Engineer: A glutamate stands out among the valines and alanine on the strands of this target, 4-hydroxybenzoyl-CoA thioesterase from Actinomycetes.

The target sequence is MDSRRRAHDVPRPNREGFGVFYPITPRWNDNDQYGHINNVIYYEYFDTAVNGWLTDQCGRVTDLDALGVVAETGCRYLNSASFPEPLEVGMAVLRLGRSSVTYQLAVFPRGGHQPHVVGHFVHVYVDPHSRRPTEVPARVAAAVGTLLATDLSVHELASR

The starting 64-residue minibinder is MKRNPLLIFEDVKALFPDKSDDELDDLISEALLAMRERGDFMFDTKEEQLAAIKRFYDEYLASR

Co-folded model of the target and the binder:
């Protein structure tokens, strides 16, 4: 059976939907008492990956004129990971709006094709004084534009 | 255990056919920030998310 013939049956999202992968090295204390990475720690991995990548592309995010805050997030935990498994966060951008960026995110085994966790962040850019939505900084818009997904169906979770 | 479904802009746009994309994006941004501040950002279904955004929009207009 040709593996290409099975591509339409592969659970989504998978590695092929992501353009950038940010390495994550789990710490000893990331495991909970059951020997698996605590669910809340995956949020820290997502936050580290998005902000780390933005820093690599744009310089210090704290030097921007607007603050990117996580206004909304959701996660689905598909199967467990544990310290010391090398991991990486796959990143794609589902939408770049005037004041917001929607990231599709997933935690993969390093080089793996099926994720442990799928999530999303909605970053809203706010004026630091008024805290109201403001335009995504030009440097951020340019960087995240390189990750814009061209086919949103590859990021749809299988019906579950 | 609640899961926030991924919010699809086109579904929200369907609720507000007279808004420009920029106006709608900013309104969604304000709605999400306000719900986050109140702790009301955890939804089990897309329908619940959309209803919450519509409710915020209605309340926001009444206050302006």

Analyst: That glutamate is the target's Glu72. All structures and binding outcomes here are computed, not measured. Each trial makes replacements in the baseline, the best binder so far, and only improvements carry forward.

Engineer: Leu7Val, Ile8Lys and Ala62Lys replace loop residues with no steady target contact. Is that favourable?

Analyst: Yes, it is predicted to be, and this becomes the baseline. Lys8 forms a salt bridge with target Glu156, while the other two make no contact. The bridge plausibly helps, though the three aren't separated.

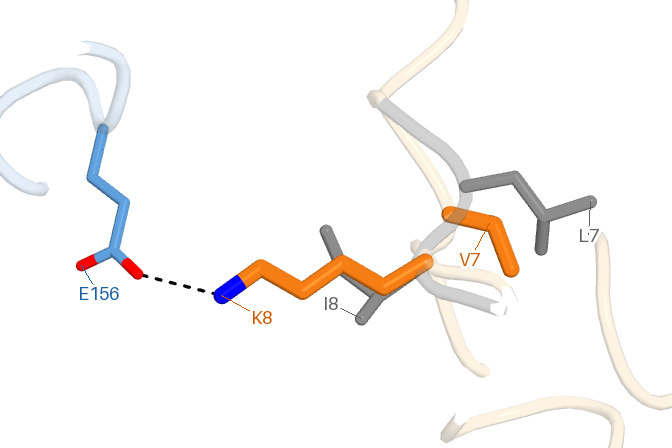
Ile8Lys and Leu7Val with target Glu156; old side chains are gray, new ones orange and target residues blue. These views use one predicted model apiece and draw its polar contacts as dashes; a bond that most other predictions lack is treated as absent in the text.

Engineer: Asn4 hydrogen-bonds to target Glu72 and the Thr73 backbone, and Phe9, in the first helix, rests on target Arg95. Which way does binding move with Asn4Phe and Phe9Gln?

Analyst: Sharply downward, in the prediction. Gln9 hydrogen-bonds to Arg95, but Phe4 only grazes target Glu72 and His120. Losing the asparagine's hydrogen bonds may be part of the cost.

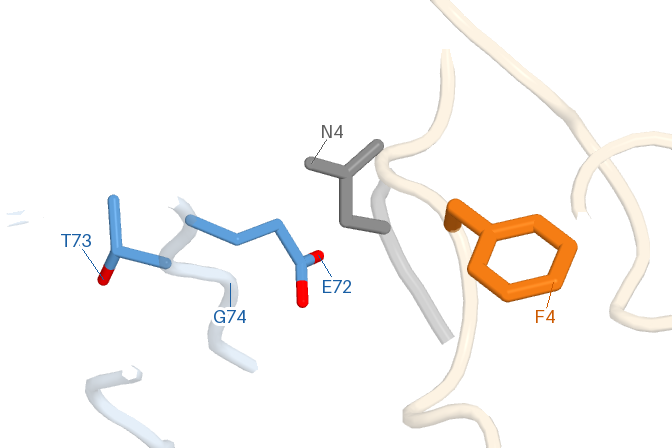
Asn4Phe with target Glu72, Thr73 and Gly74.

Engineer: Leu6 touches target Leu94 and His120. In the second helix, Leu33 covers target Ala71, Val124 and Pro133, and Arg36 bonds to the target's Val70 backbone. Do Leu6Tyr, Leu33Arg and Arg36Gln make a better binder?

Analyst: No, a far worse one is predicted, with no reliable binding position. Putting charge on a hydrophobic patch is one suspect among the three changes.

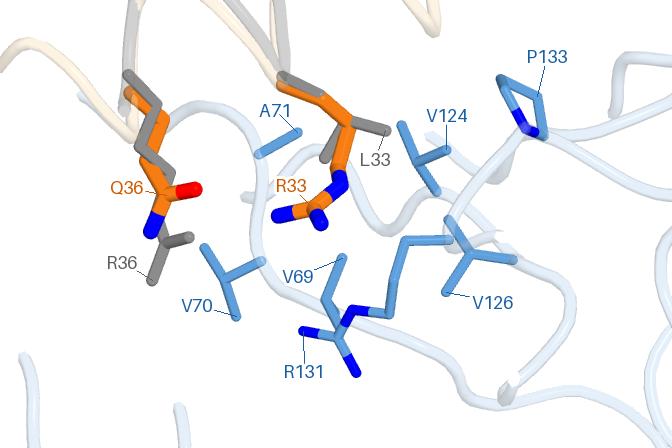
Leu33Arg and Arg36Gln with target Val70, Ala71, Val124 and Pro133.

Engineer: Asp25, also in the second helix, pairs with target Arg95 and hydrogen-bonds along the target's Arg98 to Ser100. Is Asp25Glu favourable, together with Leu33Lys on that hydrophobic patch?

Analyst: No, the pair is modelled as very unfavourable, and placement is again uncertain. Glutamate may be too long for that network, lysine too polar for the patch, or both.

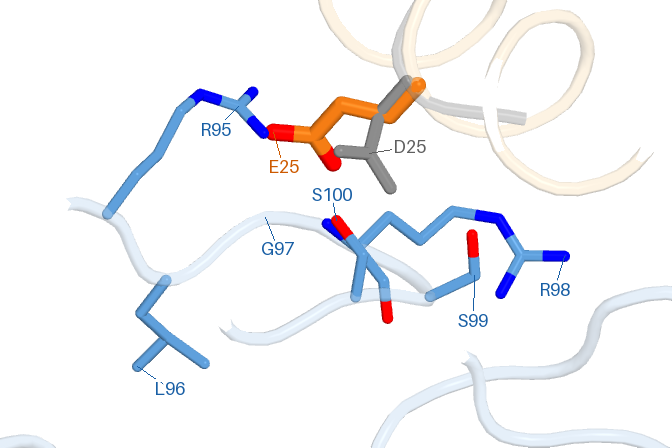
Asp25Glu, overlaid on the earlier pose, with target Arg95 through Ser100.

Engineer: Asp11 has no steady contact, and Gln49, in the third helix, just brushes target Glu72. Where do Asp11Glu and Gln49Lys take binding?

Analyst: Upward, by prediction, so both enter the baseline. Glu11 makes no contact, but Lys49 forms a salt bridge with Glu72, the likelier contributor. Binder Asn4 releases Glu72, while binder Pro5 and Leu6 gain contacts with target Ser159 and Ala158, respectively.

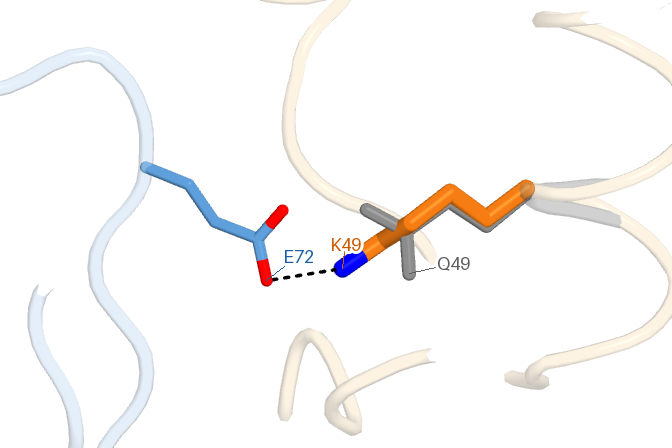
Gln49Lys with target Glu72.

Engineer: Phe41 is a loop residue with no steady target contact. Does Phe41Asp make a better binder?

Analyst: Yes, a better one is predicted, and the baseline takes it. Asp41 makes no steady contact either, so the interface doesn't explain the gain.

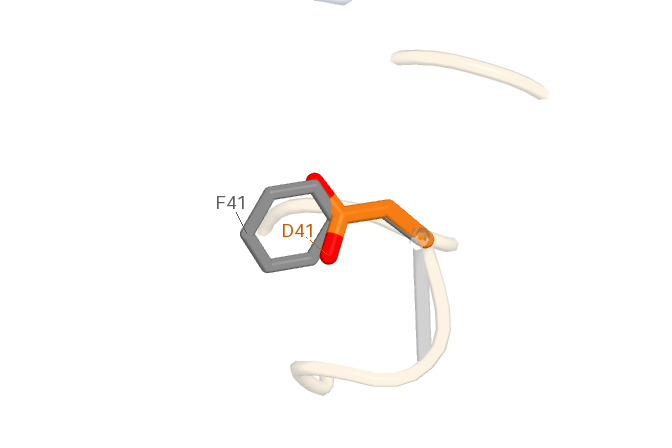
Phe41Asp, with no target residue close enough to draw.

Engineer: Lys49 pairs with target Glu72. Is Lys49Glu favourable?

Analyst: No, it is computed to be unfavourable. Two negative charges now sit together, and binder Pro5 and Leu6 lose their hold on target Ser159 and Ala158. Repulsion in place of attraction is the likely cause.

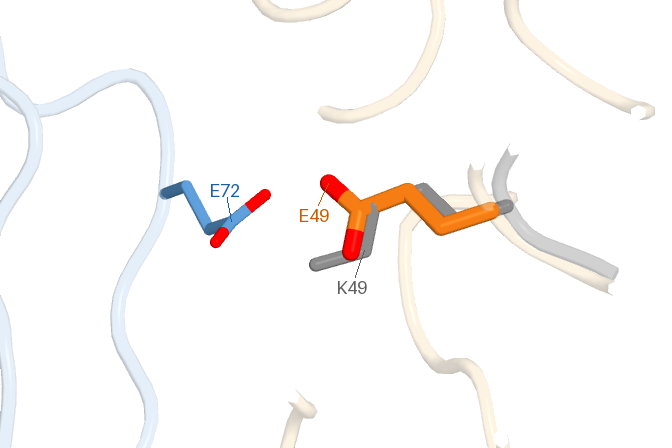
Lys49Glu with target Glu72.

Engineer: Ser29, in the second helix, hydrogen-bonds to target Ser99 and lies against target Val124 and Pro133. Which way does binding go with Ser29Ile?

Analyst: Steeply downward, as modelled. Isoleucine touches target Ser100, Val124 and Pro133, but the Ser99 bond goes, and binder Asp25 loses part of its grip. The extra bulk probably crowds the target loop.

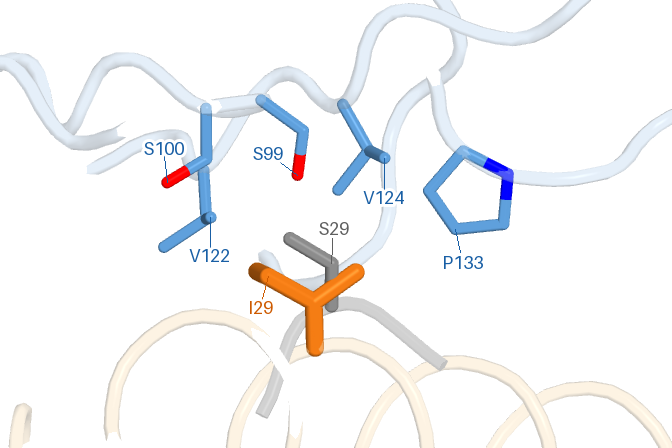
Ser29Ile with target Ser99, Ser100, Val124 and Pro133.

Engineer: Does Ser29Asp, a polar replacement for that same serine, make a better binder?

Analyst: No, a worse one is expected. Asp29 bonds to target Ser100 instead of Ser99 and leaves Pro133. Polarity alone seems insufficient, and a charge beside target Val124 may be costly.

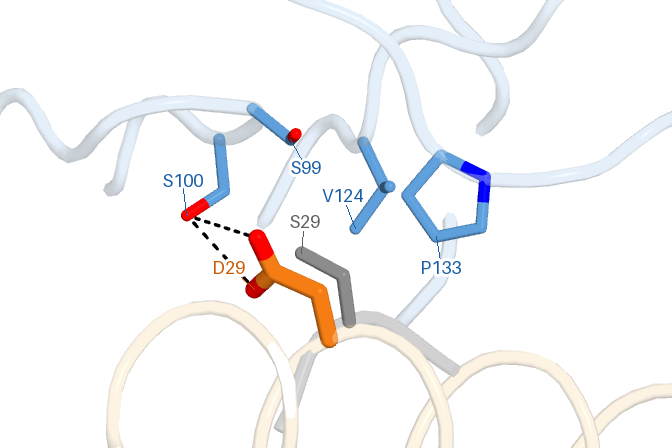
Ser29Asp with target Ser99, Ser100, Val124 and Pro133.

Engineer: And is Ser29Val favourable there?

Analyst: No, the prediction is unfavourable. Valine keeps the contacts with target Val124 and Pro133 but cannot bond to Ser99, and binder Asp25 loses backbone bonds. All three variants suggest a need for serine's small size and hydroxyl.

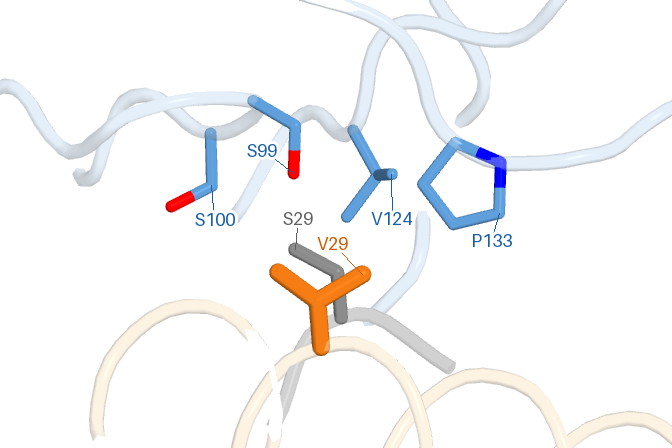
Ser29Val with target Ser99, Ser100, Val124 and Pro133.

Engineer: Glu30, in the second helix, pairs with target Arg132, as Lys49 does with target Glu72. Where does binding go with Glu30His and Lys49Ala?

Analyst: Far downward, by prediction. His30 keeps only a contact with target Pro133, and Ala49 has none. Losing both salt bridges probably explains it, in unknown shares.

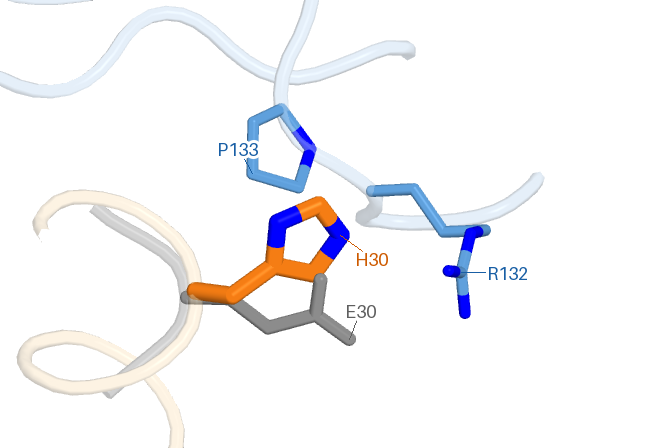
Glu30His with target Arg132 and Pro133.

Engineer: Leu33 sits on target Ala71 and Val124, and Lys46, in the third helix, on target Ser159. Do Leu33Ile and Lys46His improve the binder?

Analyst: No, they are predicted to weaken it. Ile33 trades Ala71 for target Val69, and His46 moves to target Arg160. Shape may matter on the hydrophobic patch, but either replacement could be responsible.

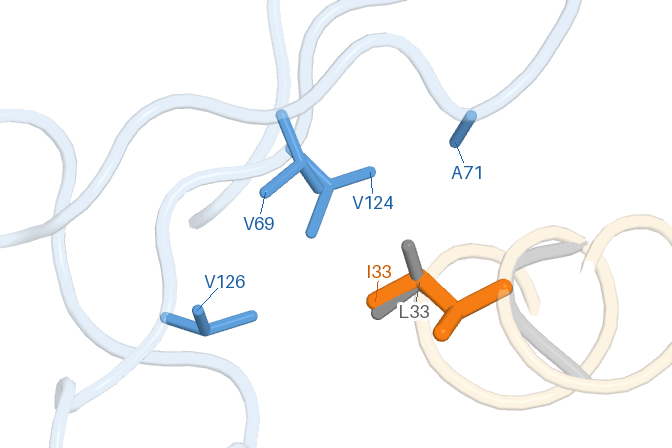
Leu33Ile with target Val69, Ala71, Val124 and Val126.

Engineer: Asn4 still bonds to the target's Thr73 backbone. Is Asn4Tyr favourable?

Analyst: No, it is modelled as unfavourable. The ring lies along target Glu72, Thr73 and Gly74 without that bond. As with phenylalanine earlier, an aromatic seems a poor substitute for a small hydrogen-bonding group.

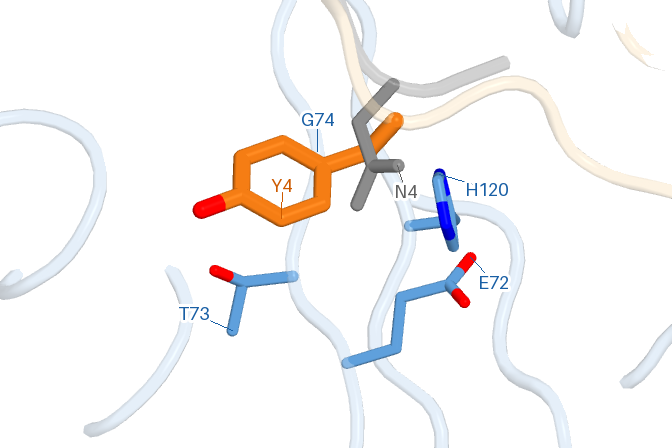
Asn4Tyr with target Glu72, Thr73, Gly74 and His120.

Engineer: Leu32, in the second helix, covers target Ala71 and Val122, and Arg36 bonds to the target's Val70 backbone. Which way do Leu32Gln and Arg36Glu move binding?

Analyst: Downward, as computed. Gln32 gains a hydrogen bond to target Glu72 but gives up its hydrophobic contacts, and Glu36 scarcely reaches Val70 and Ala71. The new bond apparently cannot repay those losses.

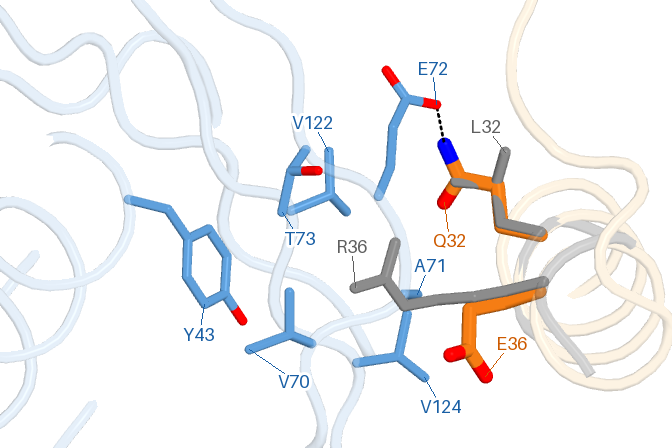
Leu32Gln and Arg36Glu with target Val70, Ala71, Glu72 and Val122.

Engineer: Leu6 nestles against target Thr102, His120 and Ala158, Lys8 pairs with target Glu156, and Asp25 grips the target's Arg95 to Ser100 stretch. Do Leu6Ala, Lys8Val and Asp25Ala make a better binder?

Analyst: No, a much worse one is predicted, without a dependable pose. Stripping packing, salt bridges and hydrogen bonds together probably leaves too little to position it.

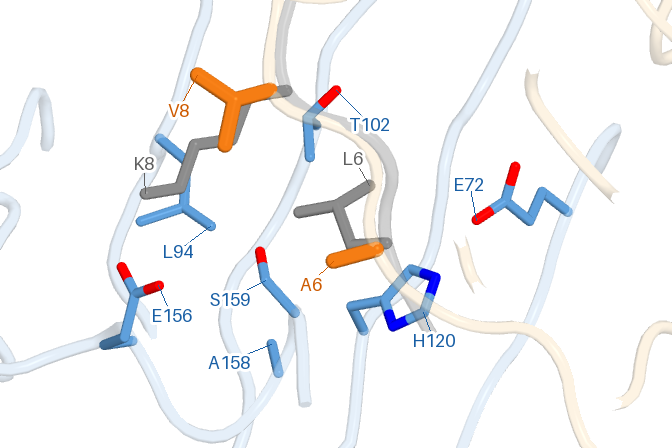
Leu6Ala and Lys8Val, overlaid on the earlier pose, with target Thr102, His120, Glu156 and Ala158.

Engineer: Lys8 and Lys49 pair with target Glu156 and Glu72, while Asp58 has no steady contact. Are Lys8Ile, Lys49Arg and Asp58Glu favourable?

Analyst: No, strongly unfavourable in the prediction. Arg49 keeps the Glu72 bridge, but Ile8 and Glu58 make no steady contact, and the binder shifts. The lost Glu156 bridge is a plausible cause, though not isolated.

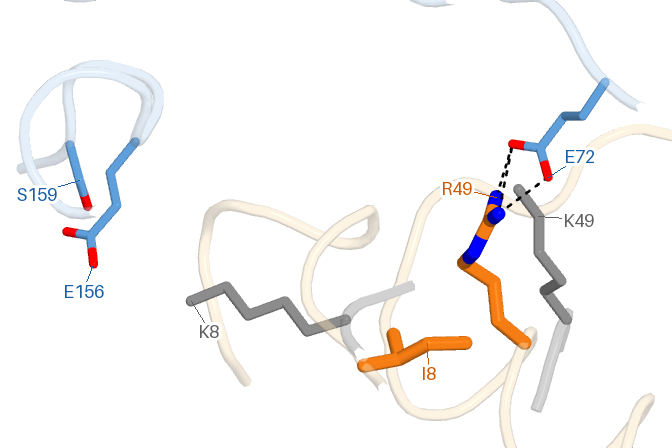
Lys49Arg and Lys8Ile with target Glu72, Glu156 and Ser159.

Engineer: Arg3, in the opening loop, lies against target Arg76 despite their like charges, and bonds to the target's Arg160 backbone. Where does Arg3Trp take binding?

Analyst: Downward, as modelled. Trp3 finds no steady contact, and binder Leu6 loses its backbone bonds to target Ala158 and Ser159. Arginine's contacts seem to outweigh the repulsion.

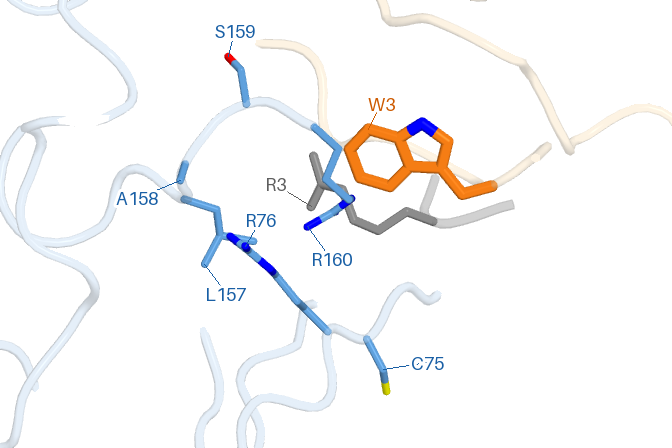
Arg3Trp with target Arg76, Ala158, Ser159 and Arg160.

Engineer: Do Arg3Thr and Leu6Asp, replacing that arginine and the leucine against target Thr102, His120 and Ala158, make a better binder?

Analyst: No, a worse one is expected. Thr3 makes a backbone bond with target Cys75, but Asp6 keeps only His120 and brings negative charge near target Glu72. Repulsion and lost packing may both contribute.

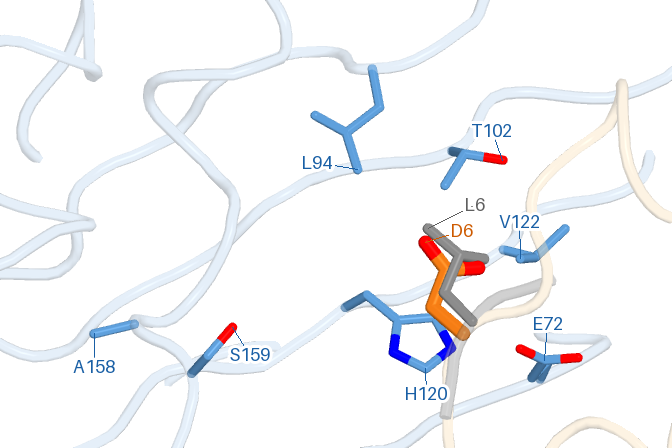
Leu6Asp with target Glu72, Thr102, His120 and Ala158.

Engineer: Asp22, in the second helix, rests on target Arg98, and Glu30 pairs with target Arg132. Are Asp22Ser and Glu30Lys favourable?

Analyst: No, they are predicted to be unfavourable. Ser22 hardly reaches Arg98, and Lys30 touches target Pro133 without the salt bridge. This arginine-rich edge probably prefers acidic partners.

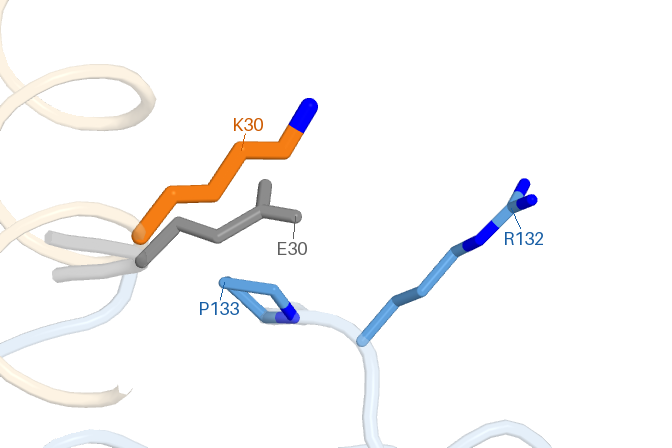
Asp22Ser and Glu30Lys with target Arg132 and Pro133.

Engineer: Which design is best overall?

Analyst: The one carrying Leu7Val, Ile8Lys, Asp11Glu, Phe41Asp, Gln49Lys and Ala62Lys. It is predicted to bind far better than the start, with a confidently modelled interface.

Its sequence is MKRNPLVKFEEVKALFPDKSDDELDDLISEALLAMRERGDDMFDTKEEKLAAIKRFYDEYLKSR

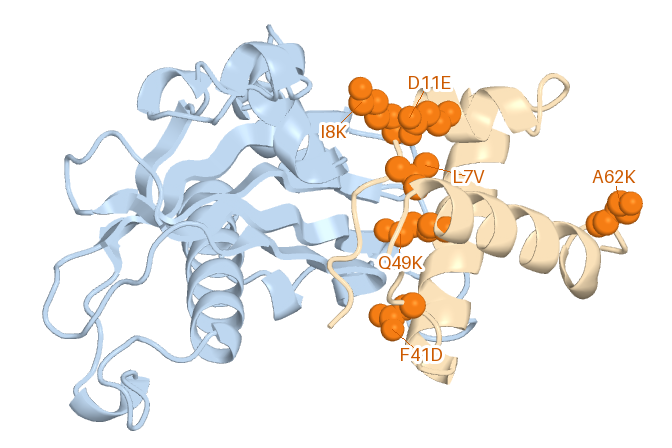
The final complex, with the target pale blue, the binder pale orange and the changed side chains as orange spheres.

Engineer: What does this target want from a binder?

Analyst: The predictions favour matched charges around a hydrophobic centre. The binder's second helix offers acidic Asp25, Asp26 and Glu30 to target Arg95, Arg98 and Arg132, and small, polar Ser29 to target Ser99. Its Leu32 and Leu33 cover target Ala71, Val122 and Val124, and Arg36 reaches the target's Val70 backbone. Binder Lys8 and Lys49 meet target Glu156 and Glu72, while binder Arg3, Asn4 and Leu6 secure the opening loop through hydrogen bonds and packing.

Single replacements argue against larger side chains at binder position 29, an acid at 49, and aromatics at 3 or 4. With less certainty, since those replacements come in groups, the predictions also favour keeping the leucines hydrophobic, the salt bridges intact and Asp25 unchanged.